Mutations in a nanobody against a CopY family repressor

The target was a CopY family transcriptional repressor from Flavobacteriia.

Target sequence: MERLTPAEEKVMLRLWKLEKSTVKEIVDLYPNPKPAYNTVSTIVRILERKKFIKHKPMGRGYIYLPKISRDQYRDYLADYILKDYFDGSRNEIVSFYNSTASLSEIL

Starting nanobody, numbered sequentially along the chain: EVKLVESGGGLVQPGGSLRLSCAASGSISSIYAMGWYRQTPGKQRDLVADILSDGNTSYGDSVKGRFTISRDNTKNTVYLQMNSLKPEDTAVYYCYGLDENAQLYWGQGTQVTVSS

This is the structural model for those sequences.
Amino acid sequence: MERLTPAEEKVMLRLWKLEKSTVKEIVDLYPNPKPAYNTVSTIVRILERKKFIKHKPMGRGYIYLPKISRDQYRDYLADYILKDYFDGSRNEIVSFYNSTASLSEIL
Amino acid sequence: EVKLVESGGGLVQPGGSLRLSCAASGSISSIYAMGWYRQTPGKQRDLVADILSDGNTSYGDSVKGRFTISRDNTKNTVYLQMNSLKPEDTAVYYCYGLDENAQLYWGQGTQVTVSS
């Protein structure tokens, strides 16, 4: 599985929330100022090429769906963090969370 | 700021070839997708081809097998080899670049005319 760019991740997070959508509906979930339609549509096409997104015809256009679920990508990120930042040690990652405040304070 | 400069357009007879290039300059550190769209008057821009920083390529259906996109990773330059050109390929060709922060960059466009 490939790591998402920040731009790709922002699109995927919105598509995962919508479960299925048009590009316009994805744009509508962005805070103001919203990205241009063509920017989001280009990222969606790239994500489809990377097999994170699939499409189905709907009327004159397309409806887009995740091909990789949020849970699948979450599991990938968790393994990446465990391997690269905790030396593969489950004990260290559990100790980190037990010794620190909530994730919101970390971030 | 990123600037895209296209070159290589022109007039060519049917069956001929052209090679377009697009060089990115400026603050280019995170451009991960580059390629080409084309536009005929009164129509939306259509994807011609693009290439990701990892070398993955994509082509529009009408150019597949005739056009080849490539990237010089050291210069942030992409090339479009256009073979077996048809009158239907006549358009303004726009280079695009996409960075990791969702910024989309466009070149000024170059005219390609395929006419006998």

All structures here were computed rather than measured, so every effect on binding is a prediction.

The first design carried p.Leu104Met in CDR3, where the leucine had rested against target Asn38 and Thr39. Predicted affinity increased, and the mutation was kept. The methionine retained target Thr39 and exchanged Asn38 for Thr42, suggesting that a flexible, unbranched chain fitted this helix better.

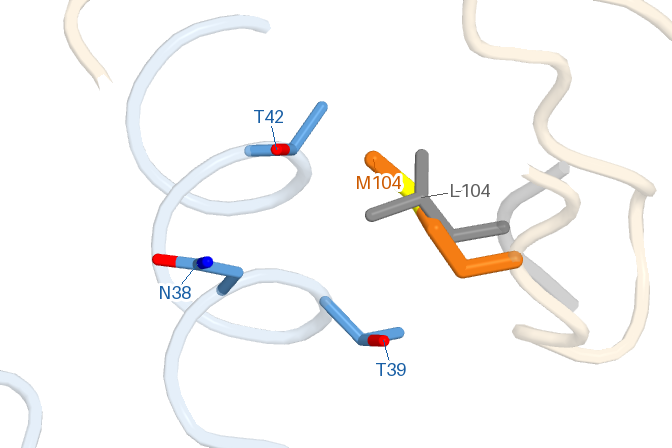
The p.Leu104Met site, with the old side chain in gray, the new one in orange, and target Asn38, Thr39 and Thr42 in blue. Dashes in these pictures mark polar contacts in a single prediction; some don't hold up in repeat predictions, and the text doesn't count them.

In CDR2, p.Ile51Val was paired with p.Leu52Gly. Ile51 had only grazed target Arg49, whereas Leu52 lay against target Ile46 and Arg49. The design ranked lower than the best design so far. Neither new residue held a steady contact, although binder Asn56 now leaned on target Arg49. Losing the leucine's nonpolar surface was the likelier cause, but the mutations were not separated.

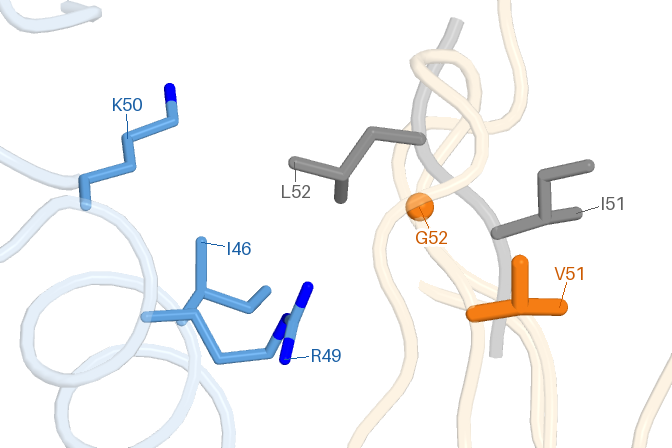
Mutations p.Ile51Val and p.Leu52Gly beside target Ile46, Arg49 and Lys50.

Next came p.Leu98Val with p.Asn101Val in CDR3. Leu98 had sat against target Ile43, and Asn101 had brushed target Pro6 and Ala7. The predicted effect was strongly negative. The nanobody could not be placed reliably on the target, leaving no contacts to interpret.

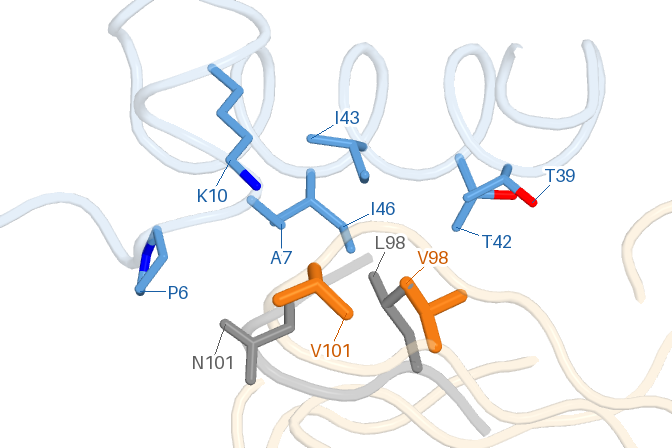
Mutations p.Leu98Val and p.Asn101Val, with target residues including Pro6, Ala7 and Ile43.

The CDR2 mutation p.Asp50Asn neutralized an aspartate that formed salt bridges with target Arg45 and Arg49. Predicted affinity decreased. The asparagine merely skimmed target Ile46, and target Arg49 lost its contact with binder Leu52 and its hydrogen bond to Asn56, while gaining one to the backbone of binder Thr57. Since the amide is about the size of the acid, the missing charge was probably responsible.

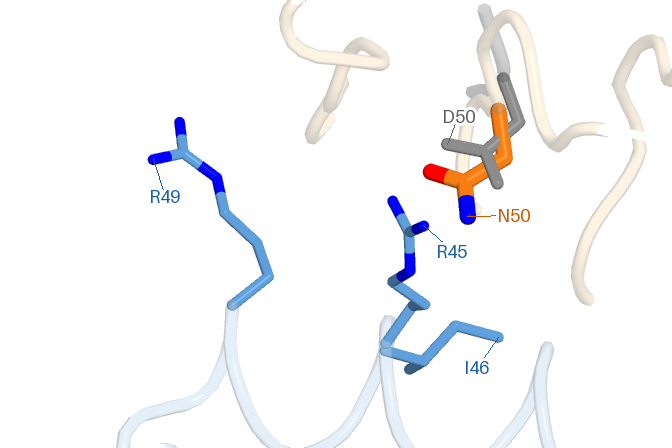
Mutation p.Asp50Asn near target Arg45, Ile46 and Arg49.

Another design combined p.Glu100Ile and p.Asn101Tyr in CDR3. Glu100 had touched target Thr5 and shared a backbone hydrogen bond with target Ala7, while Asn101 hardly reached target Pro6 and Ala7. This ranked higher and became the best design so far. Ile100 preserved the glutamate's contacts, and both new side chains settled against target Pro6. Covering the nonpolar proline ring plausibly helped, though neither mutation could be credited alone.

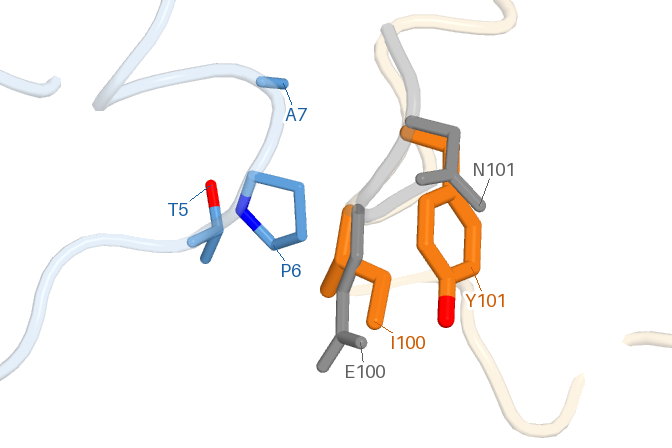
Mutations p.Glu100Ile and p.Asn101Tyr with target Thr5, Pro6 and Ala7.

The same positions then received p.Ile100Leu and p.Tyr101Gln, replacing the residues that covered target Thr5 and Pro6. Predicted affinity decreased sharply. Leu100 still met target Thr5 but lost Pro6 and the backbone bond to Ala7, and Gln101 only brushed that alanine. Both shape and nonpolar surface may have mattered in seating this loop.

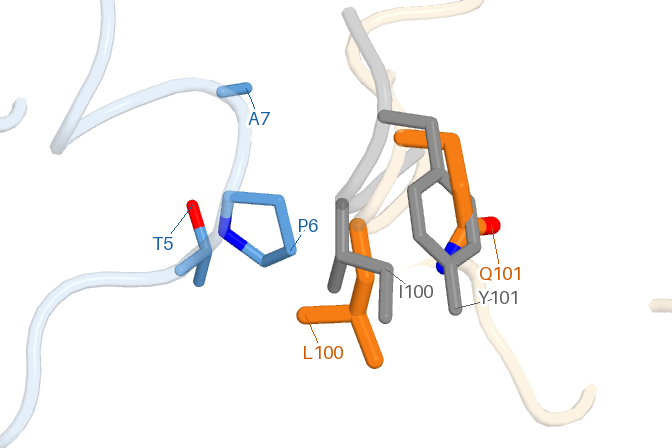
Mutations p.Ile100Leu and p.Tyr101Gln with target Thr5, Pro6 and Ala7.

In CDR2, p.Asn56Trp replaced a residue that hydrogen-bonded to target Arg49 through both backbone and side chain. The design ranked far lower. Tryptophan lay against the arginine without those bonds, and the arginine traded its salt bridge with binder Asp50 for one with Asp54 and left Ser58. Elsewhere, binder Tyr32 lost target Thr5 and binder Tyr37 gained target Asn38. The bulky ring seemed to have disrupted the polar network around the arginine.

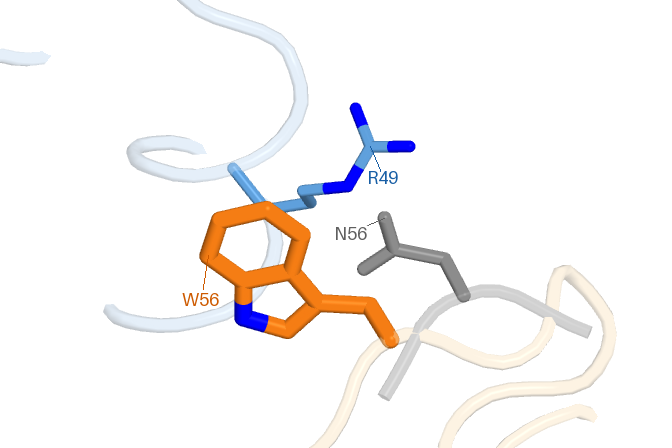
Mutation p.Asn56Trp beside target Arg49.

With p.Leu98Ile, the leucine facing target Ile43 was exchanged for its isomer. This was predicted to be severely damaging. The isoleucine still touched target Ile43 and added Thr42, so the contacts did not explain the result. Branching next to the backbone may have suited the site poorly.

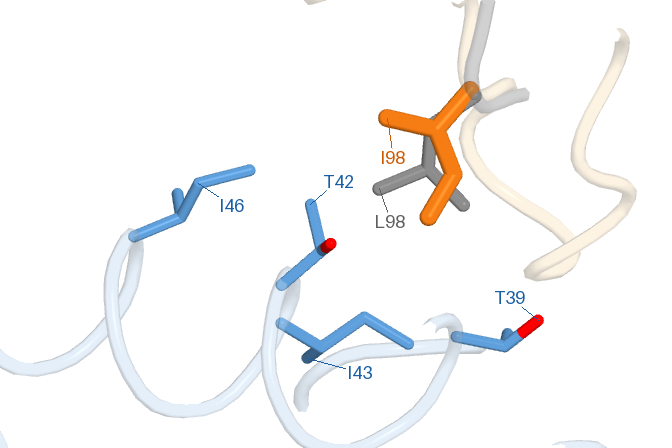
Mutation p.Leu98Ile among target Thr39, Thr42, Ile43 and Ile46.

The pair p.Asp50Gln and p.Thr57Trp altered the aspartate bridging target Arg45 and Arg49 and a threonine in slight contact with the latter. The predicted effect was large and negative. Gln50 made only glancing contacts, and although the Trp57 backbone bonded to target Arg49, that arginine parted from binder Leu52 and Asn56. The resemblance to p.Asp50Asn again pointed to the lost charge, with the tryptophan's share unknown.

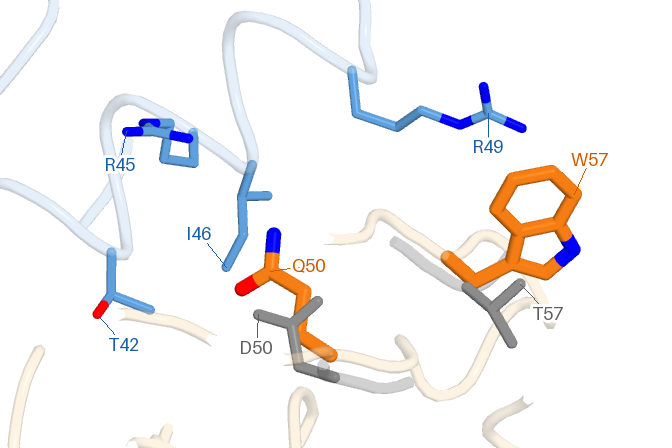
Mutations p.Asp50Gln and p.Thr57Trp near target Thr42, Arg45, Ile46 and Arg49.

Combining p.Asp50Gly with p.Ser58Glu removed the same salt-bridging aspartate and put an acid where serine had touched target Arg49. The design ranked far below the best design so far. Glu58 formed a salt bridge with target Arg45, but Gly50 had no lasting contact, and binder Leu52 and Asn56 again lost target Arg49. Apparently a nearby carboxylate could not stand in for the one at position 50.

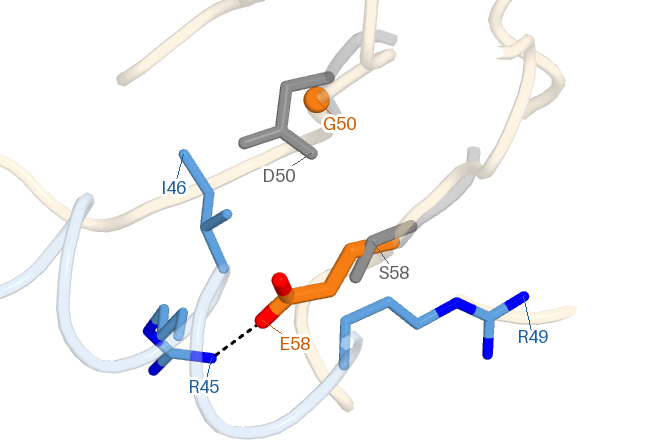
Mutations p.Asp50Gly and p.Ser58Glu near target Arg45, Ile46 and Arg49.

Two CDR2 side chains were shortened by p.Leu52Val and p.Asn56Ser. The leucine had contacted target Ile46 and Arg49, and the asparagine had hydrogen-bonded to that arginine. Predicted affinity decreased. Val52 kept only target Ile46, and Ser56 scarcely reached target Arg49, so the smaller residues probably left the arginine less well supported.

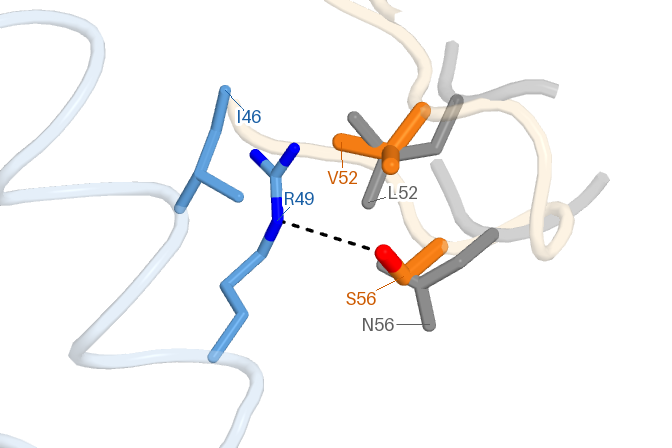
Mutations p.Leu52Val and p.Asn56Ser beside target Ile46 and Arg49.

In CDR3, p.Leu98Ser put a small polar residue in place of the leucine against target Ile43. It was predicted to be highly damaging. No dependable model of the complex emerged, so the loss of a hydrophobic contact was only a plausible explanation.

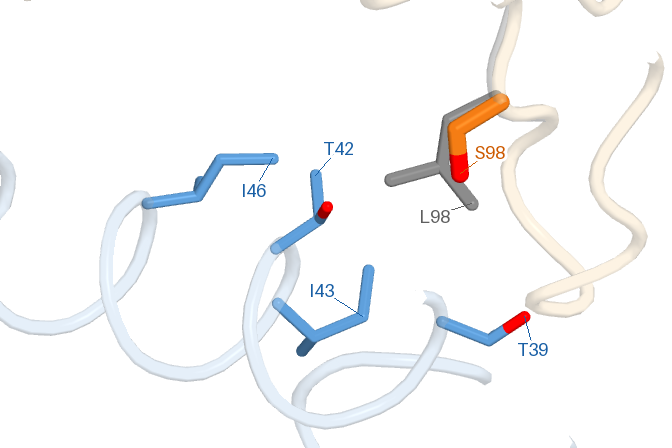
Mutation p.Leu98Ser with target Thr39, Thr42, Ile43 and Ile46.

The next design joined p.Ser58Asp in CDR2 to p.Ala102Gly in CDR3, at residues that had touched target Arg49 and Ala7, respectively. It ranked higher, and both mutations were carried forward. Asp58 stayed against target Arg49, while Gly102 lightly brushed target Ala7, Thr39 and Ile43. The contacts offered no clear reason, although extra negative charge near the arginine or a freer CDR3 backbone could have contributed.

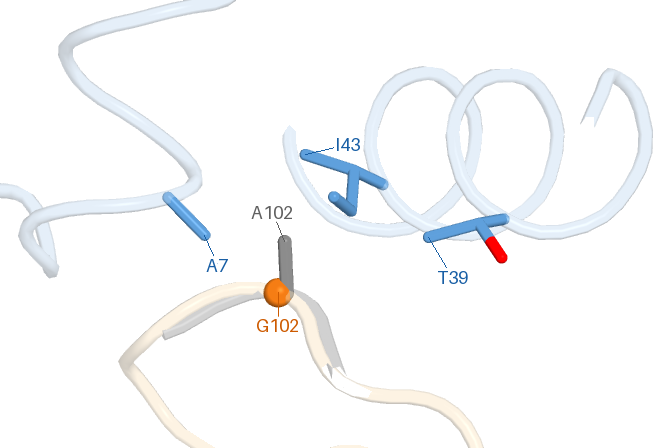
Mutation p.Ala102Gly with target Ala7, Thr39 and Ile43.

Glutamates were then introduced by p.Asp50Glu and p.Leu98Glu. By now Asp50 formed a salt bridge with target Arg49 alone, and Leu98 still met target Ile43. Predicted affinity decreased steeply, and the binding arrangement was too uncertain to read. A charge facing isoleucine would be expected to be costly, but the longer acid at position 50 might also have hurt.

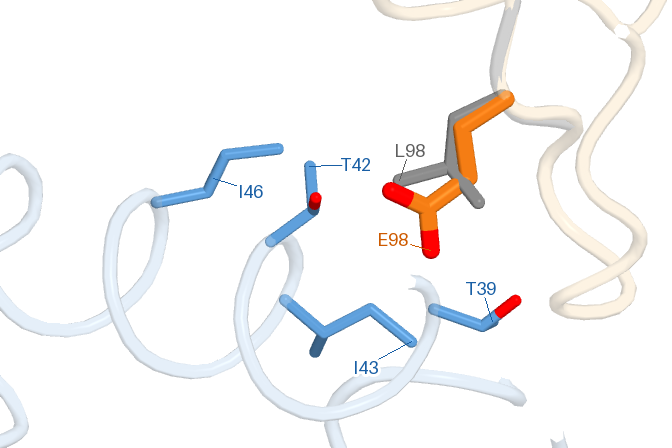
Mutation p.Leu98Glu, overlaid on the earlier design's pose, with target Thr39, Thr42, Ile43 and Ile46.

In CDR1, p.Tyr32Trp replaced a tyrosine that lay against target Thr5, Glu8 and Ile46 and hydrogen-bonded to the glutamate. The predicted effect was negative. Tryptophan kept the same neighbors without the hydrogen bond, and binder Leu98 lost target Ile43. The site likely favored the hydroxyl and smaller ring of tyrosine.

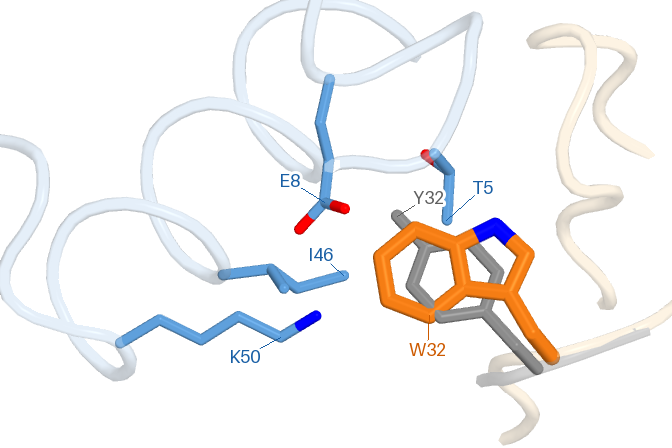
Mutation p.Tyr32Trp among target Thr5, Glu8, Ile46 and Lys50.

The mutations p.Tyr101Met and p.Met104Ser changed the ring on target Pro6 and the chain lying across target Thr39 and Thr42. This design ranked lower. Met101 still touched the proline and Ser104 hydrogen-bonded to target Thr39, but binder Leu98 and Ile100 came away from target Ile43 and Pro6, respectively. The new bond apparently did not offset looser packing along CDR3.

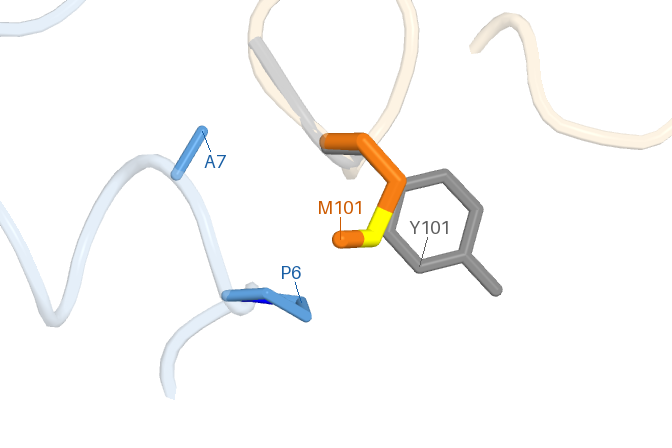
Mutation p.Tyr101Met beside target Pro6 and Ala7.

The best design overall carried p.Ser58Asp, p.Glu100Ile, p.Asn101Tyr, p.Ala102Gly and p.Leu104Met. It ranked far higher than the starting nanobody, and its interface was modelled with confidence.

Final sequence: EVKLVESGGGLVQPGGSLRLSCAASGSISSIYAMGWYRQTPGKQRDLVADILSDGNTDYGDSVKGRFTISRDNTKNTVYLQMNSLKPEDTAVYYCYGLDIYGQMYWGQGTQVTVSS

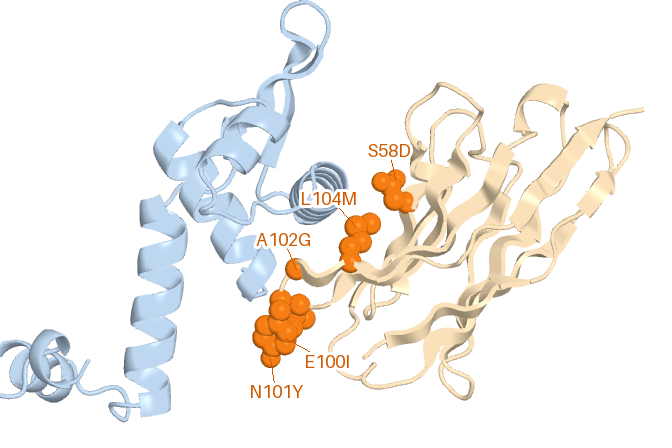
The whole final complex, with the target in pale blue, the binder in pale orange and the side chains that differ from the start as orange spheres.

Taken together, the predictions favored a binder that held target Arg49 with an aspartate at position 50, a hydrogen-bonding asparagine at 56 and a leucine at 52 that also covered target Ile46. Along that helix, they favored Leu98 against target Ile43 and Met104 across target Thr39 and Thr42, while the unmutated binder Tyr37, Leu47 and Tyr96 supplied contacts around target Thr42 and Arg45. Near the target's N terminus, they preferred Tyr32 bonded to target Glu8, and nonpolar Ile100 with aromatic Tyr101 over target Pro6, keeping the backbone bond to target Ala7. Binder Asp58 and Gly102 were favored as a pair.

The predictions argued against removing or moving the charge at binder position 50, shortening the side chains at 52 and 56, and putting tryptophan at 32 or 56. Every design that replaced binder Leu98 ranked far lower, even when the replacement was as similar as isoleucine.